# A nanobody against a TfoX N-terminal domain protein

The target was a TfoX N-terminal domain-containing protein from Microbacteriaceae: MTDSPSVAFDLLTTQLLDDPDLDVSVTVTGLHVRGRLFAYLDDDALVVDLPRSRAADLVERGVAAPVVAGRAEPKGSWVSIADAEDWPELASEAHQFVGEPAVGMDS

The starting binder was a nanobody (VHH) of 117 residues: QLQLVESGGGLVQAGGSMRLSCAASGFSFILGMGWHRQAPGKQRELVAKILLHSTEYDDSVKGRFTISRDNTKNTVYLQMNSLKVEDTAVYYCAALAKSGGRLREYWGQGTQVTVSS

This is the structural model for those sequences.
Amino acid sequence: MTDSPSVAFDLLTTQLLDDPDLDVSVTVTGLHVRGRLFAYLDDDALVVDLPRSRAADLVERGVAAPVVAGRAEPKGSWVSIADAEDWPELASEAHQFVGEPAVGMDS
Amino acid sequence: QLQLVESGGGLVQAGGSMRLSCAASGFSFILGMGWHRQAPGKQRELVAKILLHSTEYDDSVKGRFTISRDNTKNTVYLQMNSLKVEDTAVYYCAALAKSGGRLREYWGQGTQVTVSS
Repeated sequence: MTDSPSVAFDLLTTQLLDDPDLDVSVTVTGLHVRGRLFAYLDDDALVVDLPRSRAADLVERGVAAPVVAGRAEPKGSWVSIADAEDWPELASEAHQFVGEPAVGMDS
Repeated sequence: QLQLVESGGGLVQAGGSMRLSCAASGFSFILGMGWHRQAPGKQRELVAKILLHSTEYDDSVKGRFTISRDNTKNTVYLQMNSLKVEDTAVYYCAALAKSGGRLREYWGQGTQVTVSS
């Protein structure tokens, strides 16, 4: 049974919220970690904030499409992911990237 | 105080309509709400649920029941049309929500719906 994009996003959100250590919250704009937007659903695709080189690679390989203007200023680059099978991995990458503290400053 | 308060149940003739309401209070965040039902001697089963971007219905109620949500009031509604005797059950409101940092499922006390032939 193939879930619609809305169902797939709601399942992803549930999984992320189920672990309180991930520090994920939801607003009208999307999924946040430590108050920063890292992912949202737009036009049946998952939009994620990834390191610029990773985002460029995914676009080059046809896994993602570029997003010119996201809902907030990205830490890296916004890309749009149409295939829901890729969403759990890429949302996890975006969560880690956006939520990552500065190296050597936090335990 | 965390509360889920159902209202709107009662007696209705087959073919009729009824609207259930469930108001949630005291939660810091509500991911989704929905309705389950339990007929005598049967297990509680999902009727319908509504999350942030999606709705789900049991196959037996598709096309007859509609779930909707008013996020400003944290209230979920179940519009039940073309009611059948088989819809007779106690209807329970449920919420998937946070109260203290953990996402959990919460339940109301239930409201009786009786469909007479």

The site on the target combined a helical face, including S6, V7, F9, D10, T13, T14, L17 and D18, with the strand residues V26, T27 and L41 and nearby loops. It thus mixed hydrophobic surface with hydroxyl groups and acidic side chains. Residues are numbered sequentially along each chain, without an antibody numbering scheme.

In the starting binder, F29 of CDR1 lay against target L17 and V26, and L31 against T14 and L17. The CDR2 residues L51, H53 and S54 gathered around target D10, while L103 of CDR3 reached target L17. All structures and effects described here were predicted by a model, and none was tested experimentally. Each variant was built on, and compared with, the best design so far, called the working design.

## CDR2 and the helix around target D10

The first variant combined L51E, S54K and K98L. Binder L51 had rested on target D10, S54 had touched S6 and V7 and hydrogen-bonded to D10 through both backbone and side chain, and K98 had grazed L17 and V24. The prediction: a far worse binder. No reliable bound arrangement emerged. A glutamate beside D10 could have been repelled, and lysine lacked the serine hydroxyl, but the three effects could not be separated.

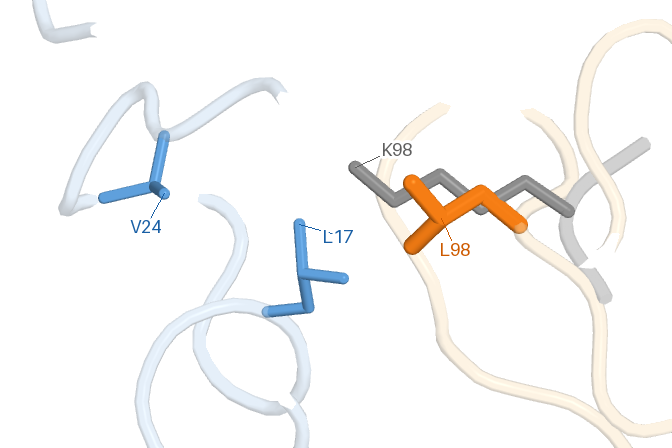
K98L overlaid on the earlier pose, with the old side chain in gray, the new one in orange, and target L17 and V24 in blue. Each close-up shows one of several predicted models, with close polar atoms joined by dashes; a bond that most other predictions lack is treated as absent in the text.

H53Y replaced a histidine that lay against target S6, F9 and D10, with hydrogen bonds from its backbone to S6 and D10 and from its side chain to D10. In this variant, predicted binding was stronger than in the working design. Tyrosine kept the packing and the backbone bond to D10, gave up the other hydrogen bonds, and reached target L41. Fuller coverage of the hydrophobic patch at F9 and L41 probably outweighed those losses. H53Y was carried forward.

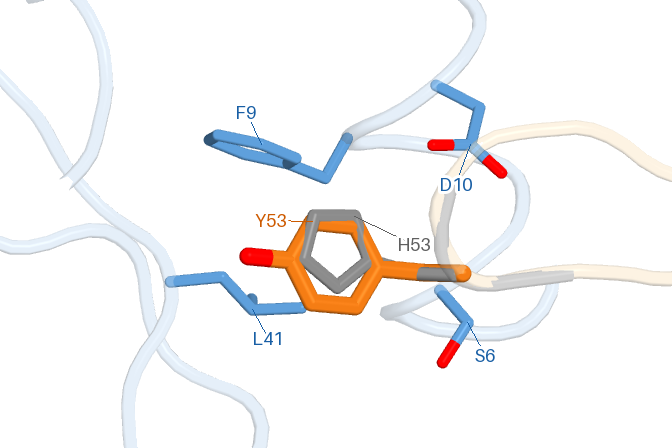
H53Y beside target S6, F9, D10 and L41.

Y53D exchanged that tyrosine, with its contacts to target S6, F9, D10 and L41, for aspartate. In silico, the mutation lowered affinity sharply, and the binder could not be placed with confidence. The likely reasons were the missing ring and a new negative charge next to D10.

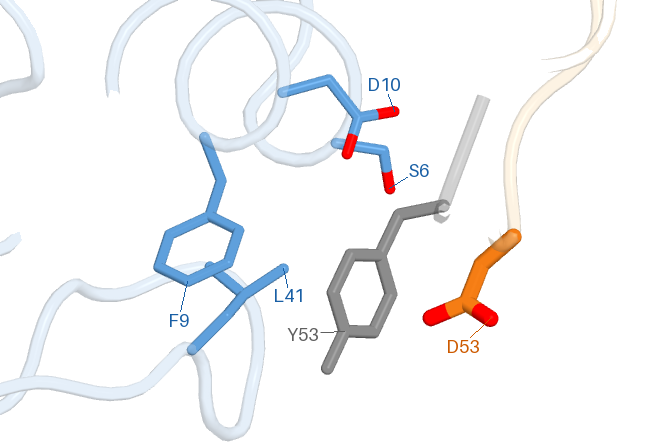
Y53D overlaid on the earlier pose, with target S6, F9, D10 and L41.

S54T added a methyl group to the serine that touched target S6 and V7 and hydrogen-bonded to D10. Binding was expected to fall far below that of the working design. The model gave no dependable complex. Since threonine retained a hydroxyl, the result suggested that its branched side chain fitted poorly so close to the helix.

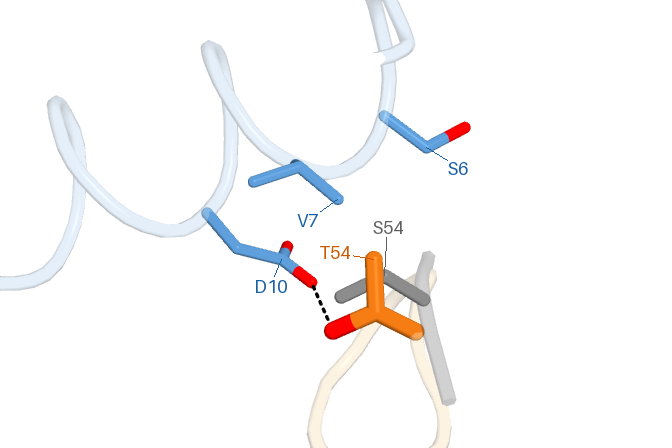
S54T beside target S6, V7 and D10.

S54G removed the same serine's side chain, including the hydroxyl that bonded to target D10. In this model, it appeared to leave the binder much worse at binding, without a well-defined position on the target. Glycine could not have crowded the site, so the lost hydrogen bond or a looser loop was the more plausible cause.

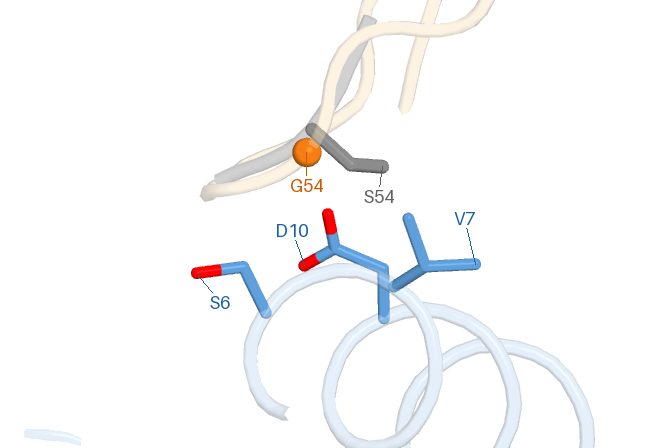
S54G beside target S6, V7 and D10.

## Binder position 52 and the target strand

L52R put arginine in place of a leucine that only brushed target D10, T13 and V26. The computed result: a worse binder. Arginine lay against V26 and hydrogen-bonded to the backbone of T27, gains that did not explain the decline. The cost of immobilizing and partly desolvating a long, charged side chain may have exceeded their value.

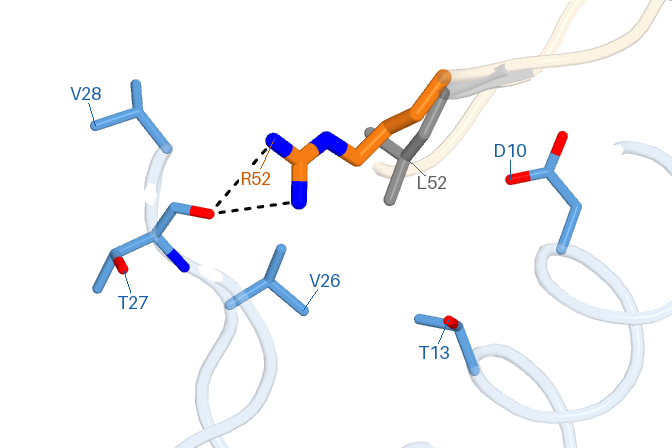
L52R among target D10, T13, V26, T27 and V28.

L52H changed the same lightly engaged leucine to histidine. In this variant, the modelled association was far weaker than in the working design, and no trustworthy pose was found. Both results at this position hinted that leucine mattered beyond its sparse contacts, perhaps by shaping CDR2.

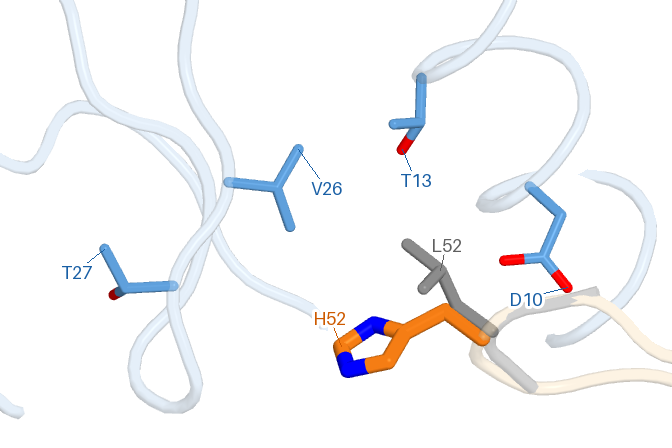
L52H among target D10, T13, V26 and T27.

## The binder loops along the helical face

L31I, L51V and Y53Q were made together. Binder L31 had contacted target T14 and L17, L51 had contacted D10, and Y53 had covered S6, F9, D10 and L41. In silico, the combination greatly reduced affinity and left the binding geometry unresolved. Two β-branched replacements and the loss of a ring may have spoiled the fit, though no single mutation could be blamed.

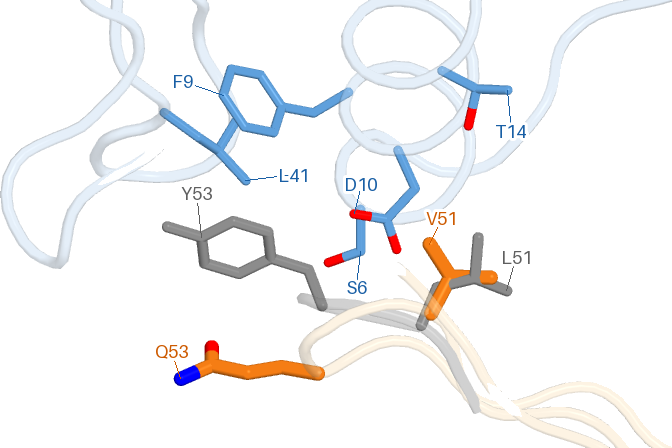
Y53Q and L51V overlaid on the earlier pose, with target S6, F9, D10, T14 and L41.

L31F, L51F and Y53H altered the same three residues, which together spanned the target helix from S6 to L17. Binding was expected to increase relative to the working design. F31 touched target D10 and T13 as well as T14 and L17, and F51 stayed on D10. H53 retained the tyrosine's packing partners and made backbone hydrogen bonds to S6 and D10.

Elsewhere, binder F29 traded target L17 for T27, binder K98 bonded to the backbone of L17, and binder L103 reached D18. Larger rings may have filled the interface better and slightly reseated the loops, but this variant isolated none of its mutations. All three entered the working design.

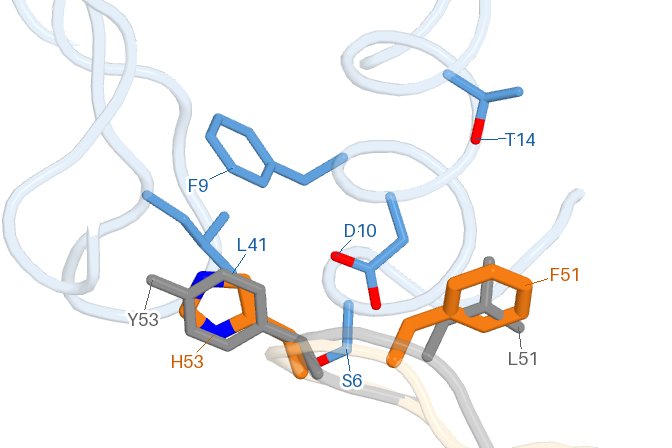
Y53H and L51F with target S6, F9, D10, T14 and L41.

H53T replaced the restored histidine, which sat against target S6, F9, D10 and L41. In this model, the binder appeared much less able to bind, and it had no convincing pose. A short, branched side chain probably could not span the surface that a ring had covered.

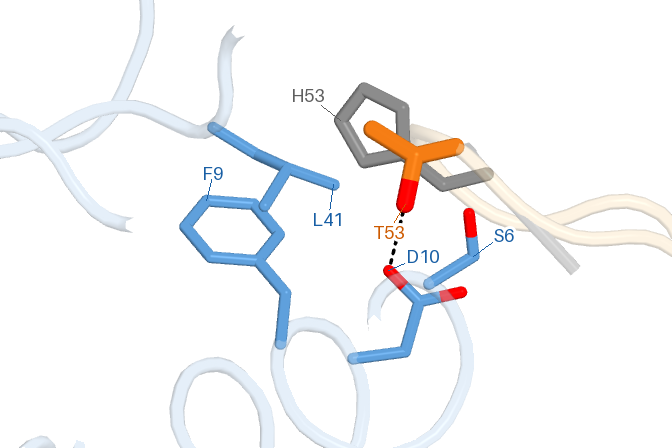
H53T beside target S6, F9, D10 and L41.

The next variant carried F51L, H53Y and E56Y. Binder F51 had leaned on target D10 and H53 on S6, F9, D10 and L41, while E56 had made no lasting contact. The prediction: a far worse binder.

L51 still touched D10, Y53 made its earlier contacts, and Y56 found no steady partner. Farther away, binder F31 lost target L17, and binder K98 lost hydrogen bonds to the backbone of L17 and V24. The CDR2 changes seemed to have shifted how the other loops met the target, although the mutation responsible was unclear.

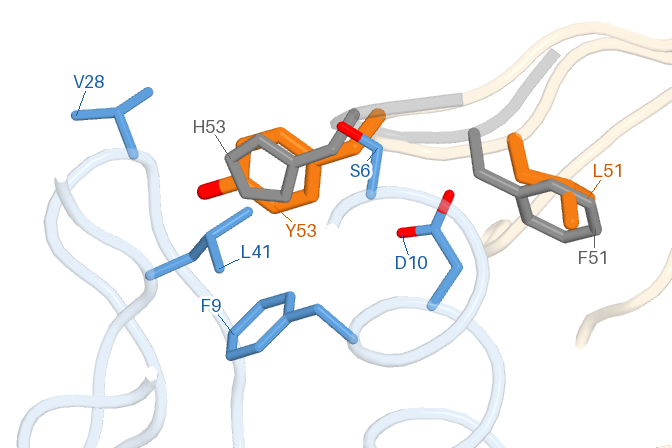
H53Y and F51L with target S6, F9, D10, V28 and L41.

H53N put an amide where the histidine ring had met target S6, F9, D10 and L41. Predicted binding was much weaker than in the working design, with no reliable complex. Asparagine can mimic some of histidine's hydrogen bonding, so the result pointed to the ring's broad surface as the important feature.

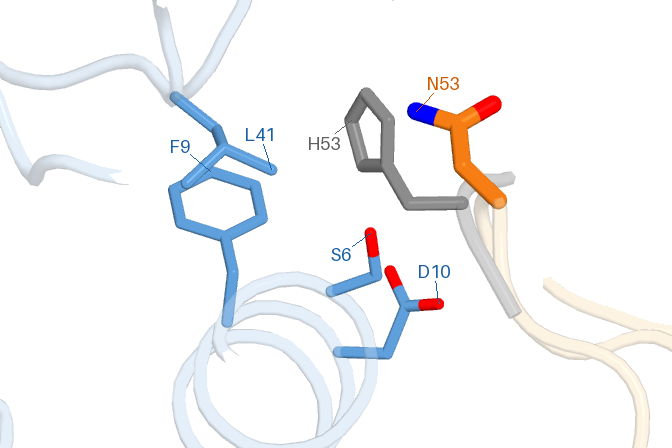
H53N overlaid on the earlier pose, with target S6, F9, D10 and L41.

F31S, L52F and G101I changed one residue in each CDR. Binder F31 had covered target D10, T13, T14 and L17, whereas L52 had only skimmed D10, V26 and T27, and G101 had grazed L17 and P20. In silico, affinity dropped steeply, and the binder's placement became uncertain. Removing the ring at 31 was a plausible cause, but added bulk at the other two positions could also have contributed.

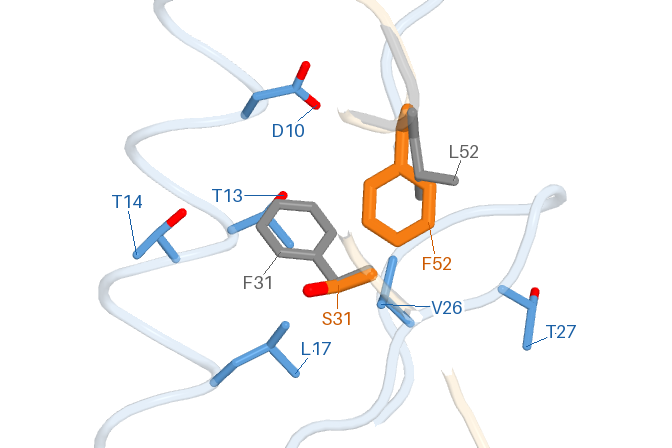
F31S and L52F overlaid on the earlier pose, with target D10, T13, T14, L17, V26 and T27.

H53Y was then made alone, with F31 and F51 in place, again replacing the histidine on target S6, F9, D10 and L41. Binding was expected to rise above that of the working design. Tyrosine touched the same residues and kept the backbone hydrogen bond to D10, though not the one to S6. Its larger ring presumably fitted the patch more fully.

Y53 joined F31 and F51 in the working design. This gain suggested that the earlier loss with F51L, H53Y and E56Y had involved position 51, position 56 or both.

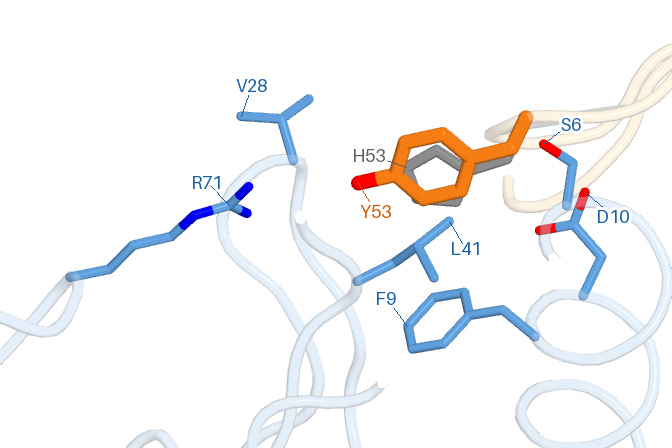
H53Y among target S6, F9, D10, V28, L41 and R71.

## Contacts from target S6 to D18

S54I placed isoleucine where serine still touched target S6 and V7 and hydrogen-bonded to D10. In this model, it appeared to leave the binder far worse at binding, and no credible pose remained. Isoleucine combined two suspected liabilities, a branched shape and the absence of a hydroxyl.

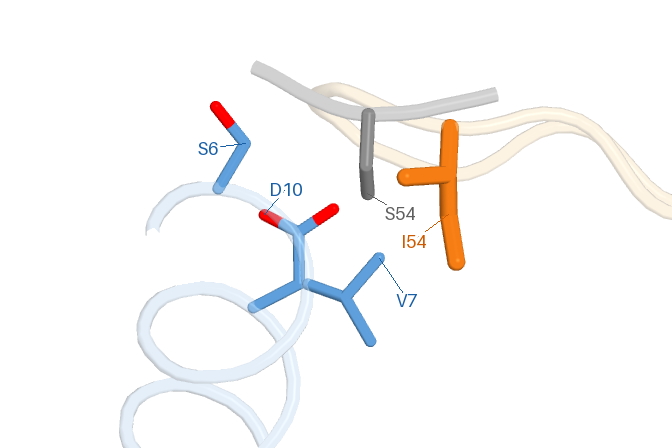
S54I beside target S6, V7 and D10.

L103I altered the CDR3 leucine that by now lay against target T14, L17 and D18 and bonded to D18 through its backbone. The computed result: a much worse binder. Isoleucine kept only the L17 contact, and binder K98 lost both its packing on L17 and its hydrogen bonds to the backbone of L17 and V24. Moving the side chain's branch nearer the backbone probably displaced the loop, even though size and hydrophobicity hardly changed.

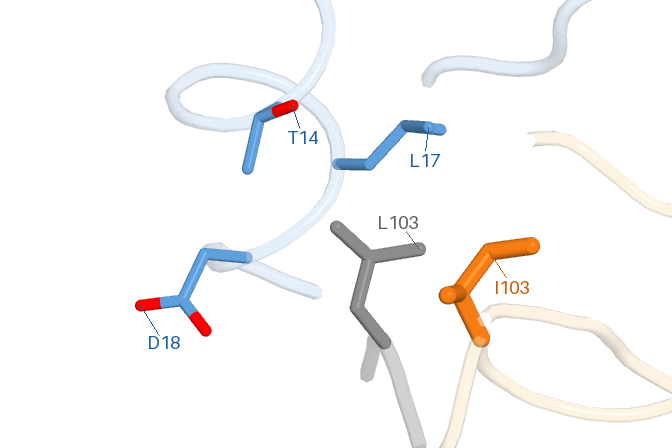
L103I beside target T14, L17 and D18.

S54G was tried on this working design too, removing the side chain that met target S6, V7 and D10. Modelled binding was far weaker than with serine, and the complex was again poorly defined. The aromatic residues nearby apparently could not make up for the serine.

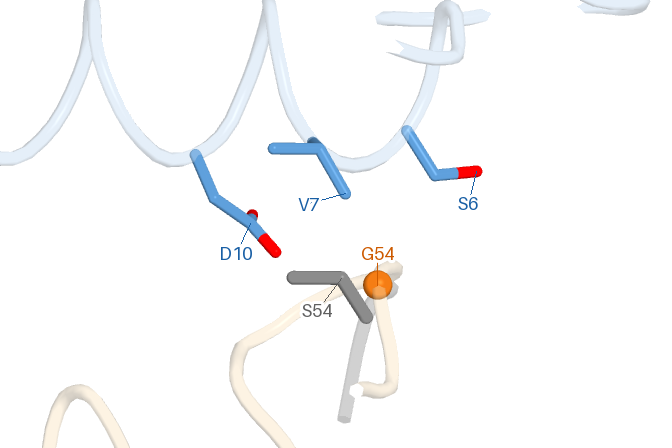
S54G with target S6, V7 and D10.

F51G, Y53H and E56D came together in CDR2. Binder F51 had rested on target D10 and Y53 on S6, F9, D10 and L41, while E56 had no stable partner on the target. In silico, the mutations lowered affinity greatly and gave no dependable pose. Histidine at 53 had previously supported a defined complex, so suspicion fell on the gap and flexibility introduced by glycine, without excluding a role for E56D.

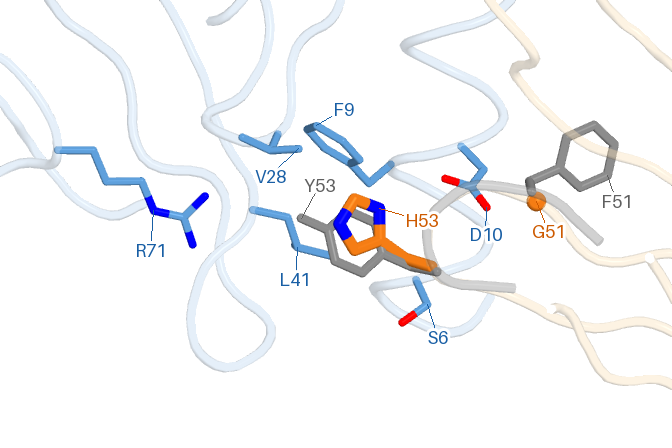
Y53H and F51G with target S6, F9, D10, V28, L41 and R71.

F31Y added a hydroxyl to the CDR1 ring that covered target D10, T13, T14 and L17. Binding was expected to decrease relative to the working design. Tyrosine hydrogen-bonded to T14 and the backbone of D10 and lay against T13, T14, L17 and V26, but binder L103 lost its backbone bond to target D18. The new bonds may not have repaid the cost of burying a hydroxyl and disturbing CDR3.

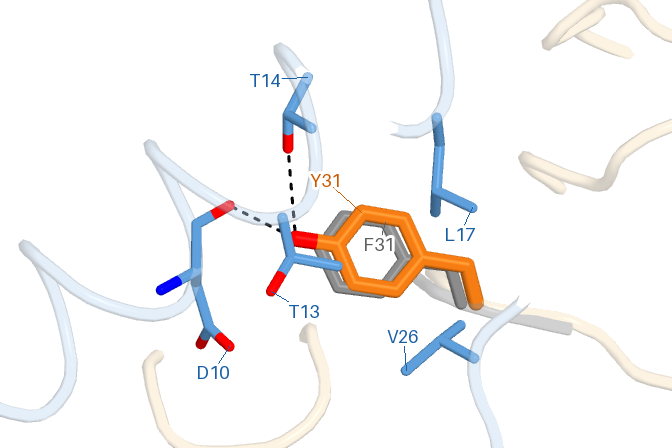
F31Y among target D10, T13, T14, L17 and V26.

## The interface as a whole

The best design overall carried L31F, L51F and H53Y: QLQLVESGGGLVQAGGSMRLSCAASGFSFIFGMGWHRQAPGKQRELVAKIFLYSTEYDDSVKGRFTISRDNTKNTVYLQMNSLKVEDTAVYYCAALAKSGGRLREYWGQGTQVTVSS

It was predicted to bind far better than the starting nanobody, and its interface was modelled with confidence. It also surpassed the design with H53Y alone, which supported the two phenylalanines as a pair without dividing the credit between them.

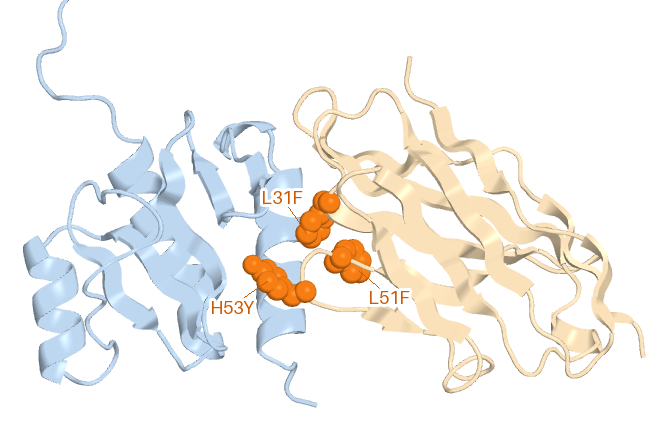
The whole complex, with the target in pale blue, the binder in pale orange, and the side chains introduced by L31F, L51F and H53Y as orange spheres.

The predictions favored a binder that laid aromatic rings along the target helix and hydrogen-bonded to its aspartates. At binder position 53, they favored a ring over target F9 and L41, with tyrosine ahead of histidine. At 54 they favored serine, small enough to sit by target S6 and V7 while bonding to D10. Phenylalanines at 31 and 51 completed the cover from target D10 to L17, and leucine was preferred at 52 despite its light contact.

Around this core, the favored design kept binder F29 on target V26, T27 and V28. In CDR3, K98 bonded to the target backbone at L17 and V24, R102 formed a salt bridge with D18 and touched P20, and L103 fitted against T14, L17 and D18. F29 and R102 were never mutated, and K98 never alone, so their roles rested on modelled contacts.

The predictions disfavored small polar or acidic residues at 53, glycine or β-branched residues at 54, arginine or histidine at 52, isoleucine at 103 and tyrosine at 31. On this surface, they generally rewarded side chains whose shape let all three loops stay seated, and an extra hydrogen bond alone was no assurance of a gain.